Researcher: The target is an HTH deoR-type domain-containing protein from Paenibacillaceae, possibly just one domain of it: MLTGTRRHEIMKLLELKRQVTIIELAEKFNVSQMTIRRDLDLLQSEGKVQRSHGGAIKVKRFMGANYDQRANEHKAEKMAIAREAVKHIQDGMSVILDAGTTVAAMVEELERFKGLKIITRDLHTALLLSNEDRFGTFDVYCTGGRLSKWAYSLDGIYAEKMLSSLTVDVAFLTCEAVSHAKGAMAWSPMLVGARQTAMNAAAKSVLLVDAAKFSYNSLAIFASLDSFDEIITDNRLDEYEAGIYIEEGYPLNVVSVS

The starting nanobody, numbered sequentially along the chain, is: QVQLVESGGGSVQPGESLRLSCQASGRTISGYAMAWYRQAPGKQRELVARIRTKGSTTYGDSAWGRFTISRDNTRNTVYLQMTSLNVEDTAVYYCNGKPALPGPGEELEDYWGRGTQVTVSS

A model of the two together, with the target as the first chain:
Amino acid sequence: MLTGTRRHEIMKLLELKRQVTIIELAEKFNVSQMTIRRDLDLLQSEGKVQRSHGGAIKVKRFMGANYDQRANEHKAEKMAIAREAVKHIQDGMSVILDAGTTVAAMVEELERFKGLKIITRDLHTALLLSNEDRFGTFDVYCTGGRLSKWAYSLDGIYAEKMLSSLTVDVAFLTCEAVSHAKGAMAWSPMLVGARQTAMNAAAKSVLLVDAAKFSYNSLAIFASLDSFDEIITDNRLDEYEAGIYIEEGYPLNVVSVS
Amino acid sequence: QVQLVESGGGSVQPGESLRLSCQASGRTISGYAMAWYRQAPGKQRELVARIRTKGSTTYGDSAWGRFTISRDNTRNTVYLQMTSLNVEDTAVYYCNGKPALPGPGEELEDYWGRGTQVTVSS
Repeated sequence: MLTGTRRHEIMKLLELKRQVTIIELAEKFNVSQMTIRRDLDLLQSEGKVQRSHGGAIKVKRFMGANYDQRANEHKAEKMAIAREAVKHIQDGMSVILDAGTTVAAMVEELERFKGLKIITRDLHTALLLSNEDRFGTFDVYCTGGRLSKWAYSLDGIYAEKMLSSLTVDVAFLTCEAVSHAKGAMAWSPMLVGARQTAMNAAAKSVLLVDAAKFSYNSLAIFASLDSFDEIITDNRLDEYEAGIYIEEGYPLNVVSVS
Repeated sequence: QVQLVESGGGSVQPGESLRLSCQASGRTISGYAMAWYRQAPGKQRELVARIRTKGSTTYGDSAWGRFTISRDNTRNTVYLQMTSLNVEDTAVYYCNGKPALPGPGEELEDYWGRGTQVTVSS
């Protein structure tokens, strides 16, 4: 069994059982316990499992890391994704930059454009774009709404009201989990409405999601993968897993980190 | 509660053209990603073309350059215009729909038509 296939099967077992042991997995896959330990260590480094004595349990939610910690995780991957994402942008366009550190990574790539109209519900992104020397030609709108101090994002019906009044060229979004069966997911139902409203406001929608988010469930589905014009991820997503999405006709784009 | 009914299938000679239609009822398709799939005898079902709610399209390898998917949300209909047909295009063609933005608590479930036969023979 190919290494990528084995790790995928481990995650499928954790969906059913909530925990697994090294002994159990070594027997099931006919490999050494050392091989299983390496698989579980890799999955833990990707945030997909939590190691336990003699095994692992599945991480069911992306919880814990605050905004600053997340901004520093997978930084090279987020920058590679951001560089690909800005290929959807031309001078003078209207753009929704939705909340999240992966979308916020786009800000470093925006300096070369002129005259953008940017709408965001992410306070950190809005603050970055306030730099007159770098972004003085941009017209920046930050939504109203309820502040999530943990995420620095604005949510709820007031954010939705502003977004629903807009028509823009493109929206960039992220999510907490992706699966081919359930689509793009958020860790809270409170996050669904603003994301769907941003997508409805835009002529095109692009999902930016690092590879560590794949093959997990989260609490609330907000979009099918067919609703995106492109889904950009990094090349830590193995070829077997990427193939599942590509064979289903989803617009997955796997970028290399250089 | 979405019902999909395909029509326009039939027998044609190689090189000819055919237009398939998929009529939806029960709900409007404006919030649905719509697709055509096909299945030849003894083969796996394969994607032919997909059109998203805002009109962007994806084509399978077998359809590239020869087929065009389109949608008319006011008539609640999806079309597949097929040109330069060859024997390998013989299959049952299925219409498919999936909601793009599910409501609260909804799962993403596909809707399928019963299929229409396309036969290309000399």

Modeller: All structures and binding outcomes here come from computation rather than measurement.

Researcher: The first step makes the binder substitutions Arg52→Gln in CDR2 and Leu101→Tyr in CDR3. What happens?

Modeller: The pair scores far below the starting design, which remains our reference, the best so far. Arg52 touches the target's Asp226 and hydrogen-bonds to its backbone and that of Phe228, while Leu101 rests against target Gln196, Met199 and Ala223. The variant has no reliable pose, so neither substitution can be singled out.

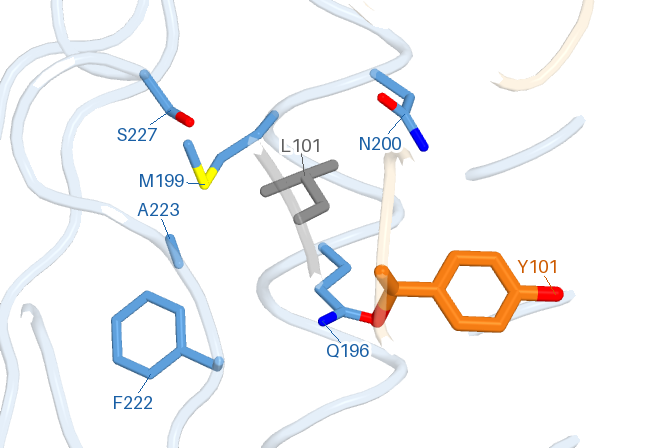
Leu101→Tyr near target Gln196, Met199 and Ala223, with the old side chain gray, the new one orange and target residues blue. Each close-up shows one of several predicted models, with close polar atoms joined by dashes; the description keeps to bonds found in a majority of the models.

Researcher: What about Ser56→Thr and Thr58→Asn in CDR2, with Glu106→Ser in CDR3?

Modeller: They underperform badly in silico. Ser56 hydrogen-bonds to target Asp229, whereas Thr58 and Glu106 only graze target Gly249 and Ile221, respectively. The variant cannot be placed with confidence, and such light contacts hardly explain why.

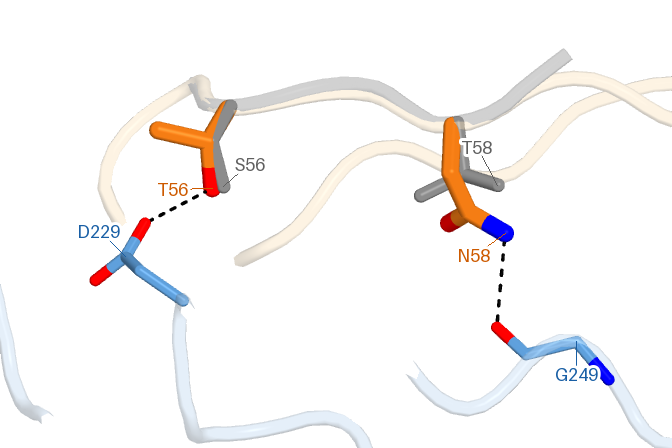
Ser56→Thr and Thr58→Asn beside target Asp229 and Gly249.

Researcher: And Arg50→Lys, in CDR2?

Modeller: The modelled interaction gets stronger, making this the reference. Lysine keeps arginine's salt bridge to target Asp226 and its hydrogen bond to the Glu248 backbone, and adds contact with Gly249. Binder Arg52 gains its own salt bridge to Asp226 and a bond to the Gly249 backbone, and Thr58 settles against Gly249, although Ala100 loses one bond to target Ser224. The slimmer cation may let both positive side chains gather around the aspartate.

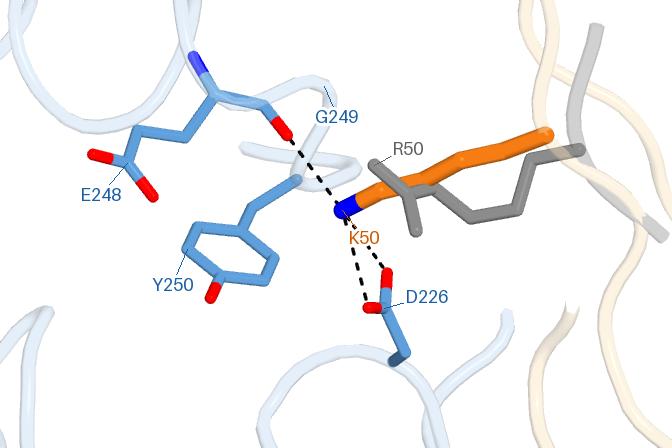
Arg50→Lys with target Asp226, Glu248 and Gly249.

Researcher: With Lys50 in place, how do Ala33→Leu in CDR1, Ser56→Tyr and Leu101→Arg fare?

Modeller: They are far inferior by the score, and no dependable pose emerges. Ala33 lies against target Asp226, Ser56 bonds to Asp229, and Leu101 covers the Met199 patch. All three replacements are bulkier, so crowding is plausible but unproven.

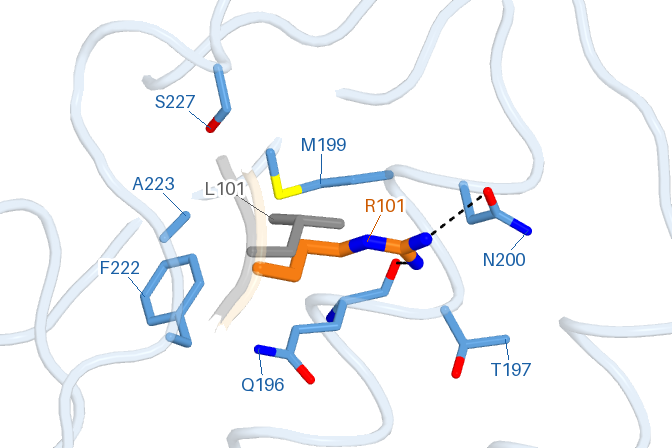
Leu101→Arg among target Gln196, Met199, Asn200 and Ala223.

Researcher: What does Lys98→Glu do in CDR3?

Modeller: It weakens the modelled interaction. A hydrogen bond to target Tyr250 gives way to one with Ser224, and the new carboxylate sits near Asp226, where like charges probably repel. Binder Ser56 also loses its bond to Asp229, while Leu108 gains contact with target Lys182.

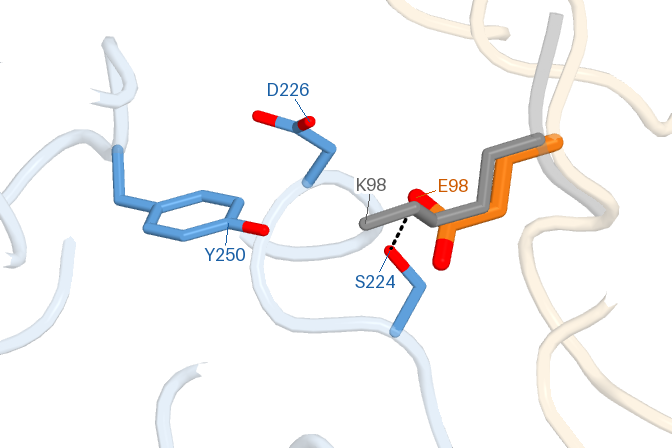
Lys98→Glu near target Ser224, Asp226 and Tyr250.

Researcher: And Leu101→Ser?

Modeller: That scores below the reference. Leucine packs against target Gln196, Met199 and Ala223, but serine only brushes the area and no longer reaches Met199. Binder Lys50 loses contact with Gly249, though Lys54 gains a bond to target Ser205. I infer that this patch needs more nonpolar surface than serine offers.

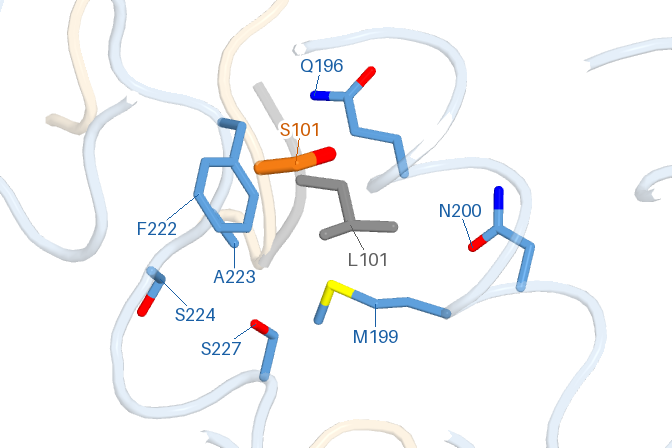
Leu101→Ser facing target Gln196, Met199 and Ala223.

Researcher: What about Pro102→Gln, next door?

Modeller: The variant underperforms in silico. The backbone hydrogen bond to target Gln196 survives, but the packing against Phe222 disappears. Proline's ring probably suits that aromatic neighbour better than a flexible amide, and may also stiffen CDR3.

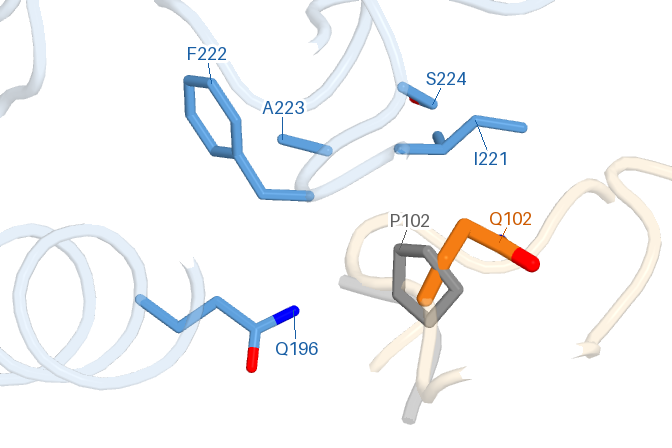
Pro102→Gln beside target Gln196 and Phe222.

Researcher: Suppose Lys50→His, Leu101→Tyr and Pro102→Leu come together?

Modeller: The score falls far below the reference, with no trustworthy pose. Histidine is shorter and mostly neutral, a poor prospect for the salt bridge to target Asp226. The contacts with Met199 and Phe222 are put at risk too, so the cause stays open.

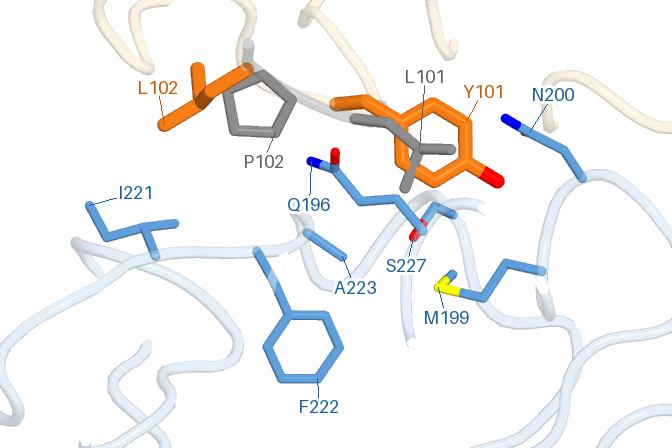
Leu101→Tyr and Pro102→Leu near target Gln196, Met199 and Phe222.

Researcher: How about Lys98→Asn with Ala100→Gln, both in CDR3?

Modeller: The modelled interaction gets much weaker. Asn98 bonds to target Asp226 instead of Tyr250, and Gln100 keeps the backbone pairing with Ser224 while also pressing against Asp226. Meanwhile binder Arg52 loses its salt bridge to Asp226 and its bond to Gly249, and Lys50 loses contact with Gly249. The new amides may displace a more valuable partner of the aspartate.

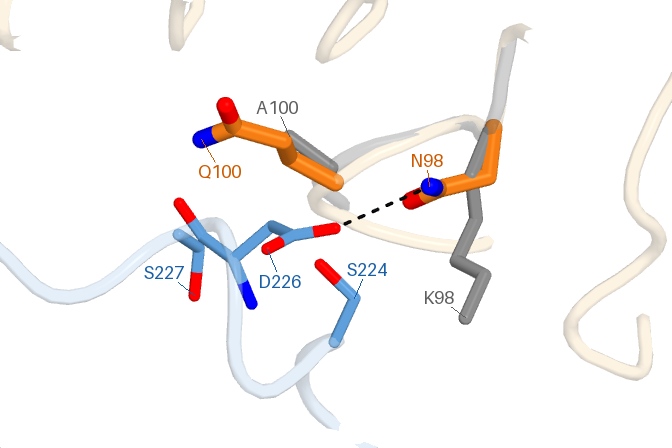
Ala100→Gln and Lys98→Asn by target Ser224, Asp226 and Ser227, with the old binder laid onto the new pose.

Researcher: And Lys50→Glu, plus Ala100→Gly and Leu108→Tyr in CDR3?

Modeller: That set is greatly inferior by the score and cannot be positioned reliably. Glutamate would replace the attraction to target Asp226 with repulsion. Glycine could also loosen the backbone that pairs with Ser224, and tyrosine may fit poorly where leucine meets Ile221 and Ser224.

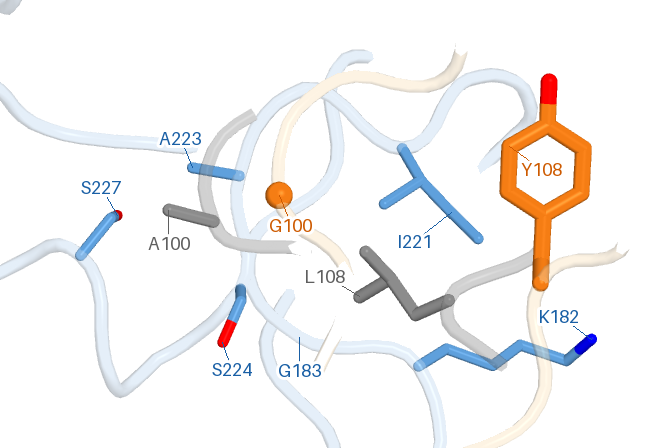
Leu108→Tyr and Ala100→Gly near target Ile221, Ser224 and Ser227, with the variant laid onto the earlier design's pose.

Researcher: What comes of Lys50→Tyr, Lys54→Arg and Ser56→Gly, all in CDR2?

Modeller: They underperform heavily in silico, leaving no credible pose. Tyrosine cannot form the salt bridge to target Asp226, and glycine lacks a hydroxyl for Asp229. Lys54 bonds to the backbone of target Met199 and Ala202, which arginine's broader tip might not reproduce. Their separate effects are unknown.

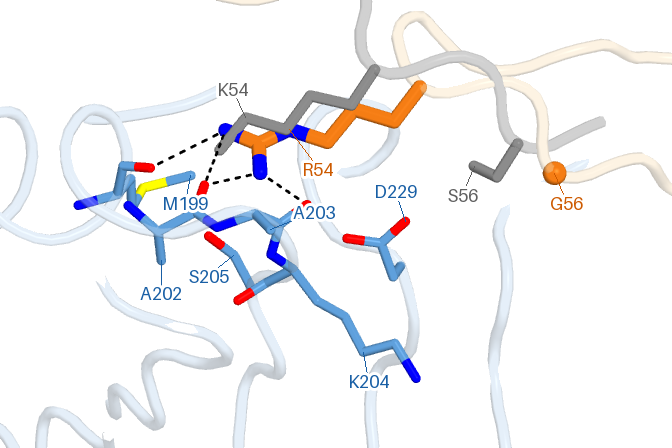
Lys54→Arg and Ser56→Gly beside target Met199, Ala202 and Asp229.

Researcher: And Arg52→Lys, Thr58→Gln and Leu101→Ile?

Modeller: These score far below the reference, and the pose is uncertain. Arg52 engages target Asp226, Gly249 and Pro251 at once, which lysine may not manage despite its charge. Glutamine brings a longer chain against Gly249, and isoleucine moves the branch point by the Met199 patch. Any of them could matter.

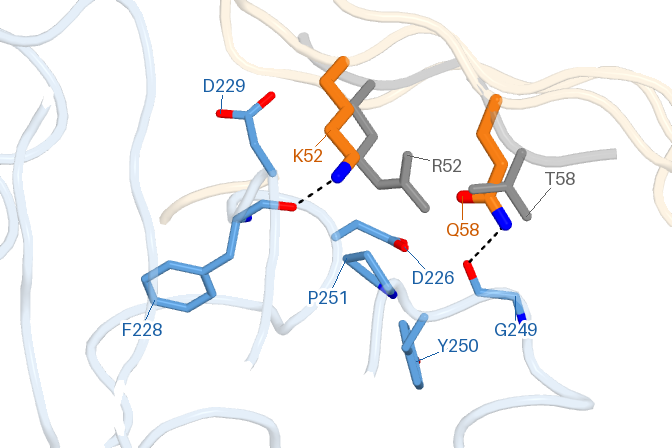
Arg52→Lys and Thr58→Gln around target Asp226, Gly249 and Pro251.

Researcher: What about Thr58→Ala with Leu101→Phe?

Modeller: The pair outperforms the reference in silico and replaces it. Phenylalanine keeps leucine's contacts with target Gln196, Met199 and Ala223 and extends to Asn200, while alanine still touches Gly249. Binder Lys54 gains contact with Asp229, but the Ser56 bond to it goes, as do Lys50's contact with Gly249 and Ala100's with target Ser227. Broader coverage by the ring may help, though neither substitution appears alone.

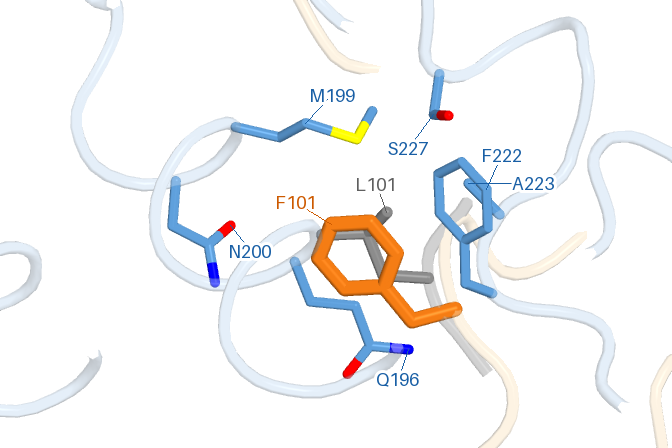
Leu101→Phe against target Gln196, Met199, Asn200 and Ala223.

Researcher: On that background, what do Lys98→Ile, Glu106→Leu and Asp110→Glu do in CDR3?

Modeller: The result is superior by the score and becomes the reference. Lys98 now lies against target Ser224, whereas isoleucine only skims Ser224 and Asp226. Leu106 makes a faint new contact with Ile221, and neither residue at 110 steadily touches the target. Elsewhere, the binder's framework Tyr37 gains a hydrogen bond to Glu248, and Leu108 reaches Ala223. The benefit may be indirect, since the substituted residues' contacts explain little.

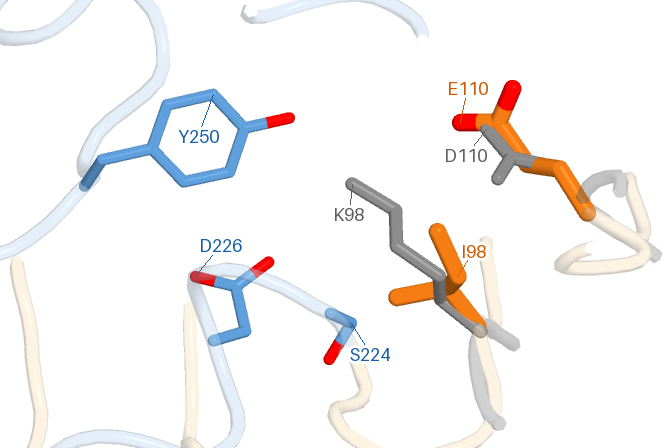
Lys98→Ile and Asp110→Glu, shown with target Ser224, Asp226 and Tyr250.

Researcher: Which design is best overall?

Modeller: The one carrying Arg50→Lys, Thr58→Ala, Lys98→Ile, Leu101→Phe, Glu106→Leu and Asp110→Glu. It scores far above the start and has a confidently predicted interface: QVQLVESGGGSVQPGESLRLSCQASGRTISGYAMAWYRQAPGKQRELVAKIRTKGSTAYGDSAWGRFTISRDNTRNTVYLQMTSLNVEDTAVYYCNGIPAFPGPGLELEEYWGRGTQVTVSS

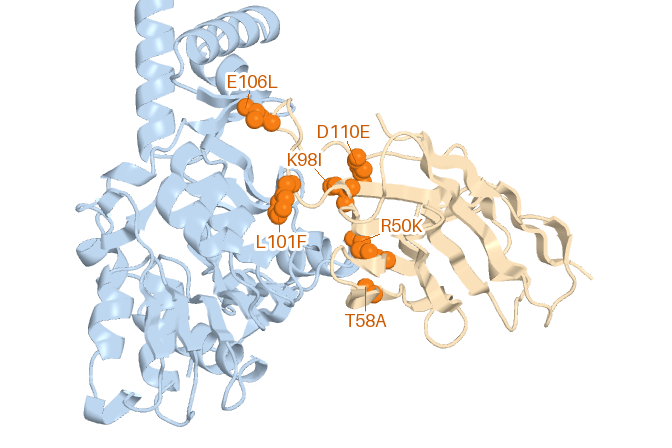
The whole final complex, with the target pale blue, the binder pale orange and side chains that differ from the start as orange spheres.

Researcher: So what does this target want from a binder?

Modeller: The predictions favor two positive side chains, binder Lys50 and Arg52, around target Asp226, also bonding to the backbone of Glu248 and Gly249. Lys54 reaches the target backbone at Met199 and Ala202, Tyr37 bonds to Glu248, and small alanines fit at binder positions 33 and 58.

In CDR3, they favor Pro99 and Ala100 bonding through their backbones to target Ser224, with nonpolar packing from Phe101 over the Met199 patch, Pro102 on Phe222 and Leu108 on Ile221. Bulk at 101 is no guarantee, since tyrosine, arginine and isoleucine appear only in combinations that score poorly.

They disfavor an acid at binder position 98, serine at 101 and glutamine at 102. Less certainly, because the substitutions come in groups, they argue against replacing Arg52, removing the positive charge at 50, or crowding target Asp226 with new amides.